Side-chain replacements in a nanobody designed against a PucR domain

The target was a PucR C-terminal helix-turn-helix domain-containing protein.

Target sequence: MLSDAASRFARYRRPTTSLAPDVDALLRAAASAALRDPDITEQCRRMLLPLAREDEERRSDLMATLRAYYACGARVDKTAERLFLHRNSVRYRLDRVVALLRLNIDAPQVMAAILFALAVADAV

Starting nanobody (residues numbered sequentially, as for the target): QVQLVESGGGVVQTGDSLMLSCTVSGHNFTIEIMGWFRQTPRKQREFVAAIILLLGLRIYGNSVKGRFTVSRDNAKNMVYLRMNSLKPEDTAVYFCAVFVTEETENNEPELKVYWGQGTQVTVSS

A model of the two together, with the target as the first chain:
Amino acid sequence: MLSDAASRFARYRRPTTSLAPDVDALLRAAASAALRDPDITEQCRRMLLPLAREDEERRSDLMATLRAYYACGARVDKTAERLFLHRNSVRYRLDRVVALLRLNIDAPQVMAAILFALAVADAV
Amino acid sequence: QVQLVESGGGVVQTGDSLMLSCTVSGHNFTIEIMGWFRQTPRKQREFVAAIILLLGLRIYGNSVKGRFTVSRDNAKNMVYLRMNSLKPEDTAVYFCAVFVTEETENNEPELKVYWGQGTQVTVSS
Repeated sequence: MLSDAASRFARYRRPTTSLAPDVDALLRAAASAALRDPDITEQCRRMLLPLAREDEERRSDLMATLRAYYACGARVDKTAERLFLHRNSVRYRLDRVVALLRLNIDAPQVMAAILFALAVADAV
Repeated sequence: QVQLVESGGGVVQTGDSLMLSCTVSGHNFTIEIMGWFRQTPRKQREFVAAIILLLGLRIYGNSVKGRFTVSRDNAKNMVYLRMNSLKPEDTAVYFCAVFVTEETENNEPELKVYWGQGTQVTVSS
């Protein structure tokens, strides 16, 4: 459960669906613990490296788009609304993500693993 | 839909070992992460251990690393926490938690966390 002060503002509304607070809290706690293990952090970094490299080299927003996609419940229309893009632009970026990761980003087990890896990246 | 039941808690002496187990039951879900947290009355819930199933990673809180081992039984949706070299500061209510994907009526997967009711571990000095 959230602390007293944090919980007063934890439920502000967003224009799109976001991860439930319990999911976010579990991922953050596991990610914080994982930072002390270089093998785990390297595995997470390696998983995301194709996206990070592409974003750096081509000045693209693939990582941010994937974060928004999962925060919006894996819904292209909601993601487009949140990012102020046409849905075709979001679809193009997500197709690029799939091509680079070679993973089905809509598979639940992949989604959970990527969310964990993103939480590790955010905790640095 | 999903229920978690912890067992194996009790009162032990400093230096003893215990094994906690957590049984996960229900229908139409897939477990993605399994973990353990603990709480004392005056502190926030503390992360103890977790398994990230797709990655095969086992993660431990700093205060328990080297003493506790998390494991699972793949066939039975059970997770275990072996606690060795117990100290009085390990006294807490231990909760298991699972990060699951559930199938909804709309055929859209939904990500949820479920918590058990907790089991008390008390370590006497």

All structures and binding effects described here were computed, not measured.

1. The first candidate carried L55→G + L57→Y + I59→L in CDR2 and ranked far worse than the starting design, which remained the running best. Originally, binder L55 lay against target A113, L57 against I40 and Q43, and I59 against A33, A34 and F116. The candidate could not be placed reliably on the target, so its contacts were unknown. Disturbing this row of nonpolar side chains may have loosened the fit, but no single replacement could be blamed.

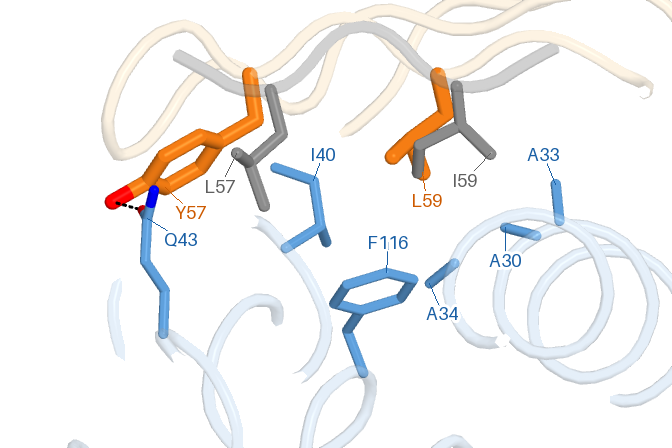
I59→L and L57→Y near target A33, A34, I40, Q43 and F116, with old side chains gray, new ones orange and target residues blue. Here and below, any dashes link polar atoms that lie close in one sampled model; some don't hold up in repeat predictions, and the text doesn't count them.

2. N106→D, in CDR3, left predicted affinity essentially unchanged and was not kept. Neither asparagine nor aspartate touched the target consistently, so the added charge probably had little to act on. A salt bridge appeared elsewhere, between binder K65 and target D37, without an evident benefit.

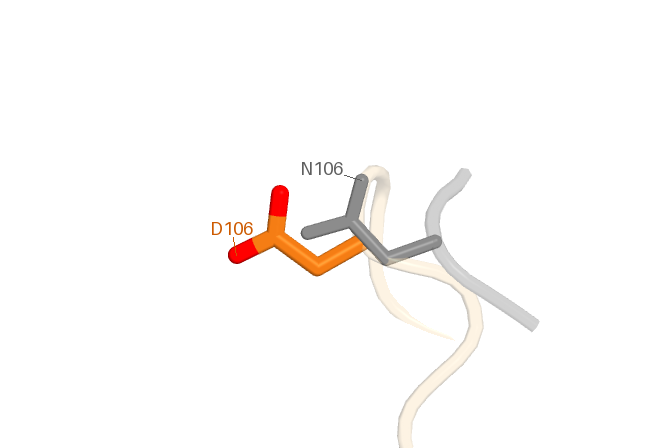
N106→D, with no target residue near enough to be drawn.

3. With P109→L, also in CDR3, predicted affinity increased, and this candidate became the running best. The proline had no lasting contact. The leucine rested against target A74 and M111 and formed a main-chain hydrogen bond with the backbone of G73. Binder E108 also gained a salt bridge to target K78. Leucine offers both a nonpolar side chain and the backbone NH that proline lacks, and either could have helped anchor the loop.

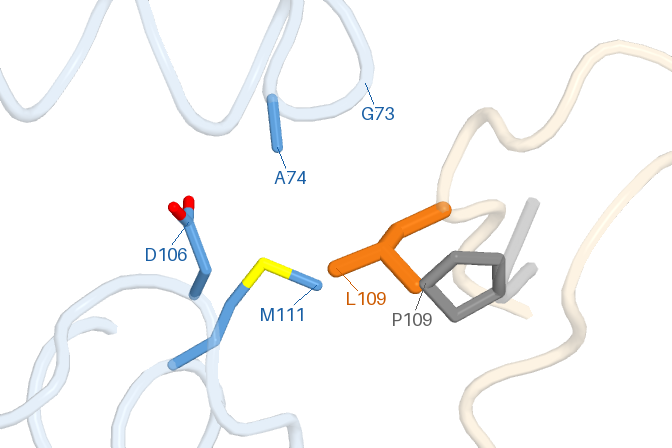
P109→L beside target G73, A74, D106 and M111.

4. L109→D, at the same position, was predicted to be damaging, so leucine stayed. Aspartate held none of the contacts with target G73, A74 and M111, and the bridge from binder E108 to target K78 disappeared. Since aspartate also has a backbone NH, that group alone was evidently insufficient. The anchor seemed to need a nonpolar side chain.

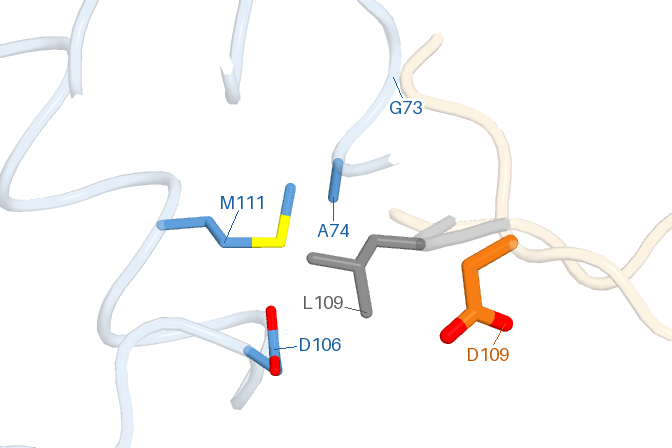
L109→D with target G73, A74, D106 and M111.

5. The CDR2 replacement L54→F outperformed the running best in silico by a wide margin and took its place. Both side chains met target Q109, V110 and A113, so the identity of the partners did not explain the gain. The larger, flatter ring plausibly covered this mostly nonpolar patch more completely. The improvement came even though binder E32 lost a hydrogen bond to the backbone of target Q109.

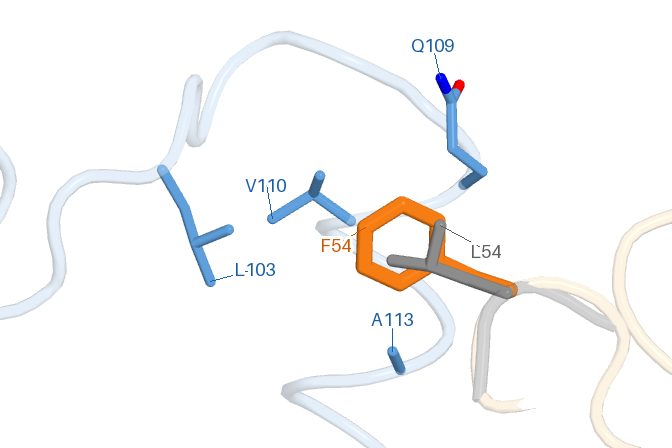
L54→F against target L103, Q109, V110 and A113.

6. E32→S + N106→D, in CDR1 and CDR3, was predicted to be advantageous, and both replacements were carried forward. The glutamate had lain across target P108, Q109 and A112. Serine stayed against Q109 and hydrogen-bonded to the backbone of P108. Next to it, binder T30 gained contact with both residues, and the backbone of I31 bonded to Q109, suggesting that a shorter side chain let CDR1 settle closer. N106→D had been neutral alone, but the backbone of binder D106 now bonded to target R75, so the credit could not go to serine with certainty.

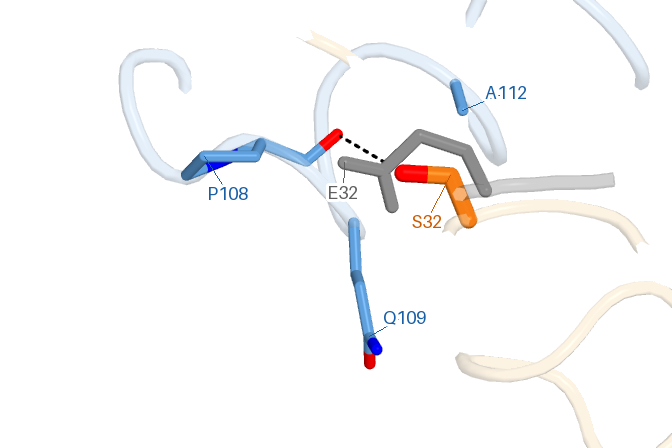
E32→S next to target P108, Q109 and A112.

7. The CDR3 candidate F99→L + L111→P + K112→S ranked better and became the running best. Binder F99 had touched target V23, L26 and L27, whereas the smaller leucine kept only L27. Proline retained the contact of binder L111 with target V23 and added target M111. Position 112 merely grazed V23, whether lysine or serine. Binder I33 and F37 regained contact with target L26 and A29, respectively. The nonpolar surfaces may have nested together better, although the three contributions could not be separated.

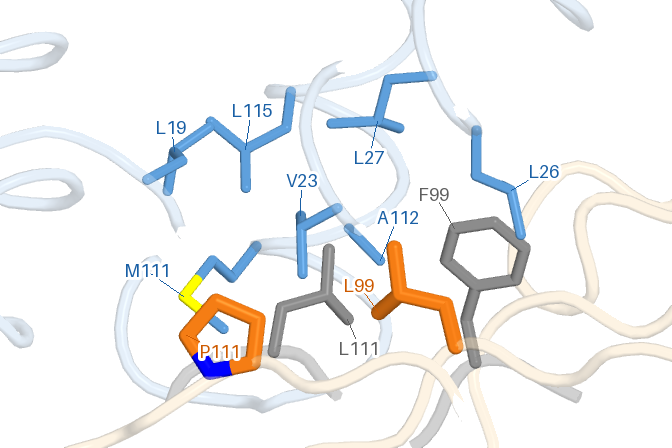
F99→L and L111→P among target V23, L26, L27 and M111.

8. P111→I was predicted to be tolerated but brought no gain, so proline was retained. Isoleucine met the same target residues, V23 and M111. This suggested that the site was served by a modest nonpolar side chain and did not depend on the rigidity of proline.

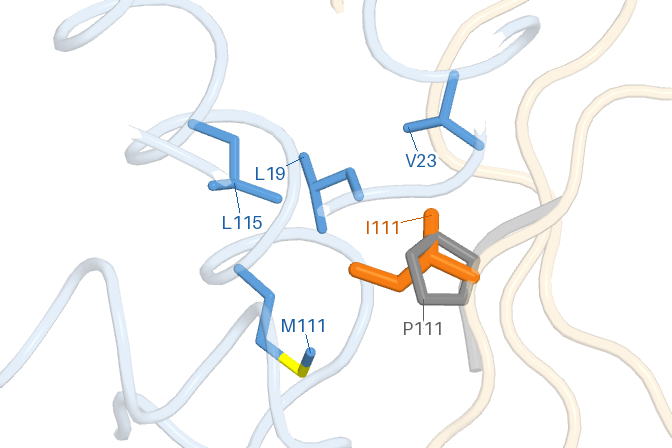
P111→I near target L19, V23, M111 and L115.

9. N28→G + S32→D + L55→N, spanning CDR1 and CDR2, ranked level with the running best and was not adopted. Binder position 28 stayed away from the target. Aspartate at 32 touched target P108 and A112 but lacked serine's hydrogen bond. Binder L55 had lain against target M47 and A113, while asparagine only brushed M47. Unless opposing effects cancelled, neither the serine bond nor the leucine contacts were essential.

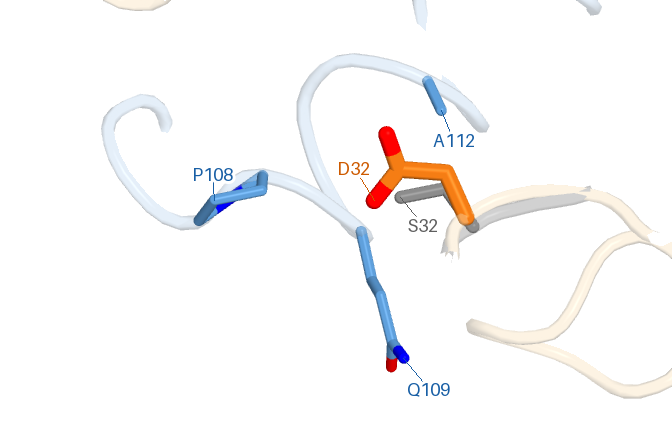
S32→D beside target P108, Q109 and A112.

10. S32→R + L55→F + I59→V was expected to hurt binding severely and was discarded. Arginine spread over target P108, Q109 and A112 without serine's hydrogen bond, and binder T30 and I31 lost their respective links to P108 and Q109. Phenylalanine at 55 added a contact with target F116, while the shorter valine at 59 kept A33 and A34 but gave up I40 and F116. Crowding of CDR1 and thinner packing in CDR2 were both possible causes.

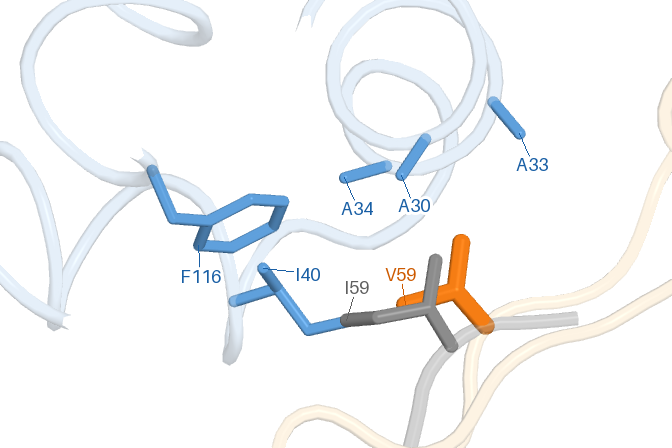
I59→V with target A33, A34, I40 and F116.

11. With S32→Y alone, predicted affinity decreased sharply, and serine stayed. Like arginine, tyrosine touched target P108, Q109 and A112 and lost the hydrogen bond to P108. The same T30 and I31 contacts disappeared, as did that of binder I52 with target A113. A bulky residue here probably pushed its neighbors off the target, which could also account for the arginine candidate and for the tolerance of the small aspartate.

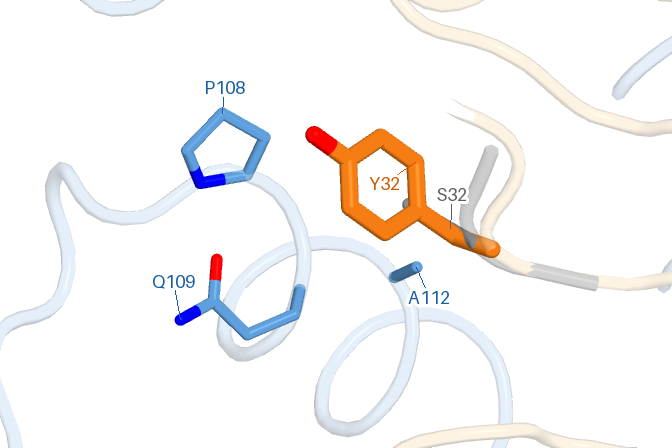
S32→Y against target P108, Q109 and A112.

12. S112→T, in CDR3, made no appreciable difference in silico and was not kept. Both residues only skimmed target V23, so the extra methyl group presumably had little surface to cover. A new hydrogen bond from binder W115 to target D22 did not shift the ranking.

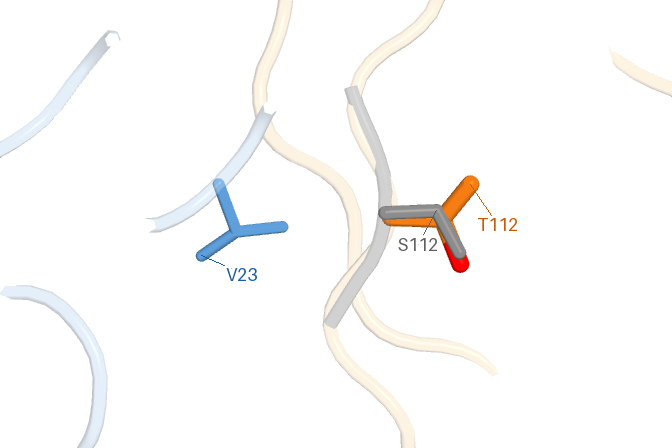
S112→T near target V23.

13. For L99→I the prediction was neutral, and leucine remained. Isoleucine kept the contact with target L27 and added L26, but binder I33 lost its own contact with L26. The two aliphatic isomers appeared interchangeable, perhaps because one contact simply substituted for another.

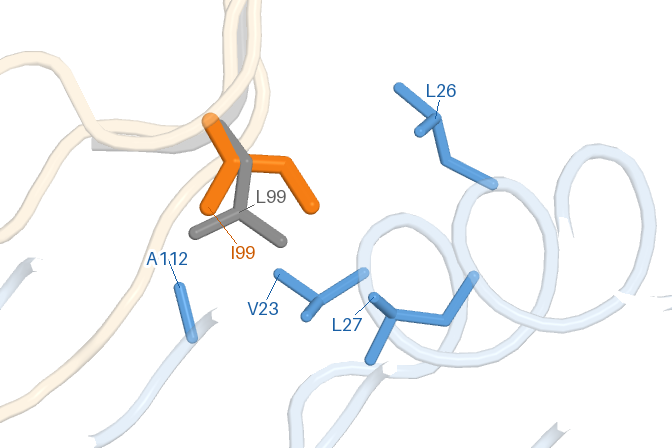
L99→I alongside target V23, L26, L27 and A112.

14. F54→Y performed on a par with the running best in silico, which kept its phenylalanine. In this background either ring lay against target L103, Q109, V110 and A113, and the hydroxyl added no new partner. Together with the earlier gain over leucine, this pointed to the aromatic ring as the useful feature.

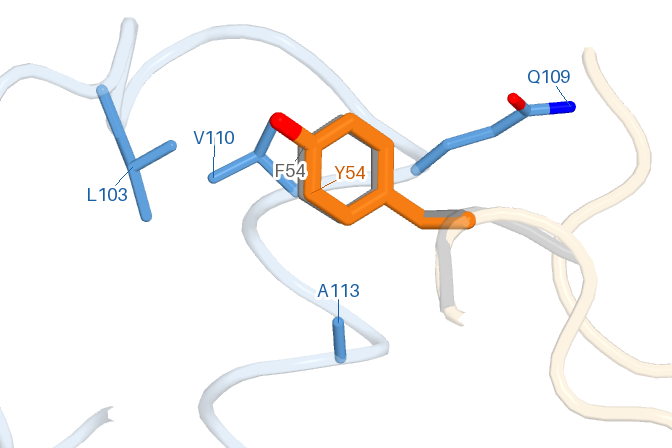
F54→Y against target L103, Q109, V110 and A113.

15. L57→D + P111→R, in CDR2 and CDR3, underperformed badly in silico and was dropped. Aspartate remained near target I40 but lost the leucine's contact with Q43. Arginine kept target V23 and M111, reached L115 and hydrogen-bonded to the backbone of Y70. Both replacements put charge against nonpolar side chains, and the cost of shedding water from those charges may have outweighed the new bond. Either or both could have been responsible.

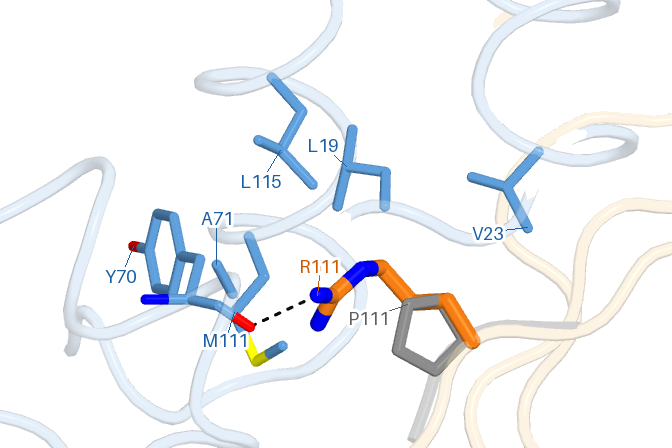
P111→R among target V23, Y70, M111 and L115.

16. T30→V + I52→N, in CDR1 and CDR2, ranked worse, leaving the running best unchanged. Valine preserved the threonine's contacts with target P108 and Q109. Isoleucine had sat against target A113 and F116, whereas asparagine made only glancing contact with these and A112. Binder S32 also lost its hydrogen bond to P108. A polar amide on this nonpolar surface was the likelier cause, though it was not tested alone.

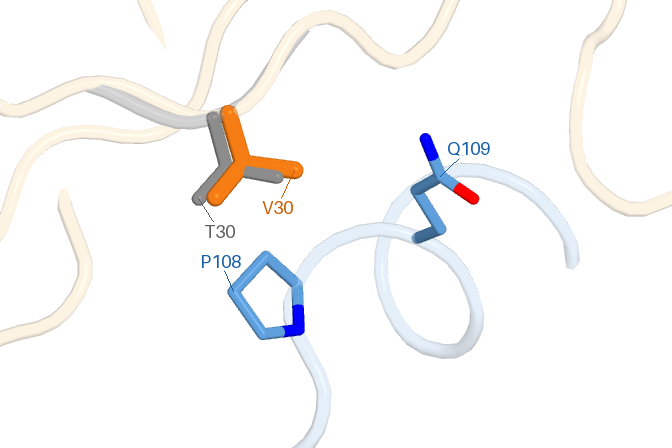
T30→V beside target P108 and Q109.

17. I52→W + L109→Y, in CDR2 and CDR3, was predicted to be highly damaging and was rejected. Tryptophan kept target A113 and F116 and added A112, but nearby binder F54 and L55 lost target L103 and M47, respectively. Tyrosine only grazed target G73 and M111, forfeiting the leucine's backbone hydrogen bond and its contacts with target A74 and D106. One or both rings may have been too large for their sites.

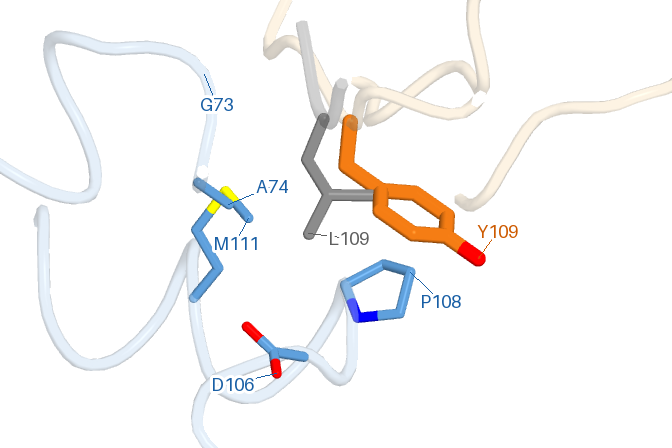
L109→Y near target G73, A74, D106 and M111.

18. I59→P, in CDR2, was predicted to be tolerated, without an advantage, and was not adopted. Proline retained target A33, A34 and I40 but lost F116, while binder K65 gained a hydrogen bond to the backbone of target R36. Contact with F116 from this position therefore seemed dispensable.

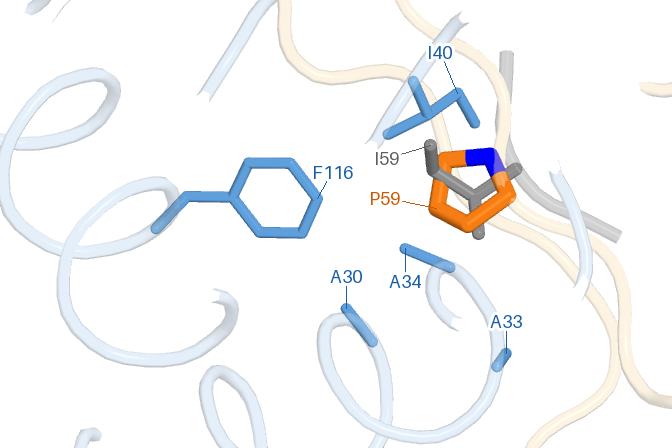
I59→P with target A33, A34, I40 and F116.

The best design overall was candidate 7, which carried E32→S + L54→F + F99→L + N106→D + P109→L + L111→P + K112→S. It ranked far better than the starting design, and its interface was predicted with confidence.

Final sequence: QVQLVESGGGVVQTGDSLMLSCTVSGHNFTISIMGWFRQTPRKQREFVAAIILFLGLRIYGNSVKGRFTVSRDNAKNMVYLRMNSLKPEDTAVYFCAVLVTEETEDNELEPSVYWGQGTQVTVSS

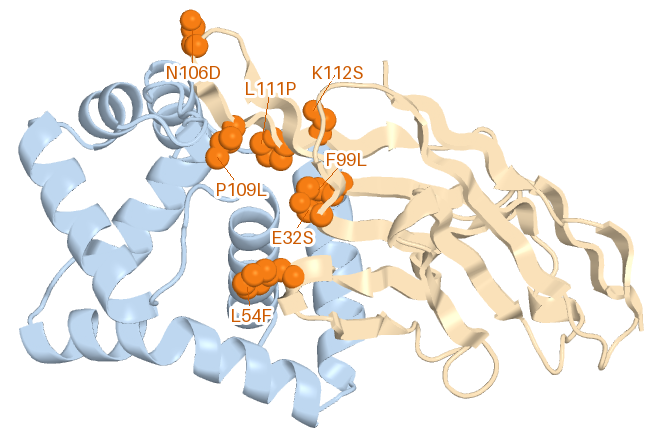
The whole final complex, with the target pale blue, the binder pale orange and side chains that differ from the start as orange spheres.

The predictions favored a largely nonpolar interface with closely matched side-chain sizes. The clearest preferences were for an aromatic ring at binder 54, against target L103, Q109, V110 and A113, and for leucine at binder 109, against target A74 and M111 with a backbone bond to G73. A small residue at binder 32, preferably serine, went with a close fit of CDR1 to target P108 and Q109.

Around these positions, the favored designs had aliphatic residues at binder 52, 57 and 59, facing target A113, F116, I40, A33 and A34. They accepted leucine or isoleucine at 99, near target L27, and proline or isoleucine at 111, near target V23 and M111. Framework F37 and F47 covered the target helix from L26 to A33, while binder E108 paired with target R75 and K78, and binder K65 with target D37.

The predictions argued most directly against bulk at binder 32 and against aspartate or proline at 109. Less certainly, because these replacements came in combinations, they disfavored charge at 57 and 111, a polar residue at 52, and large rings at 52 and 109.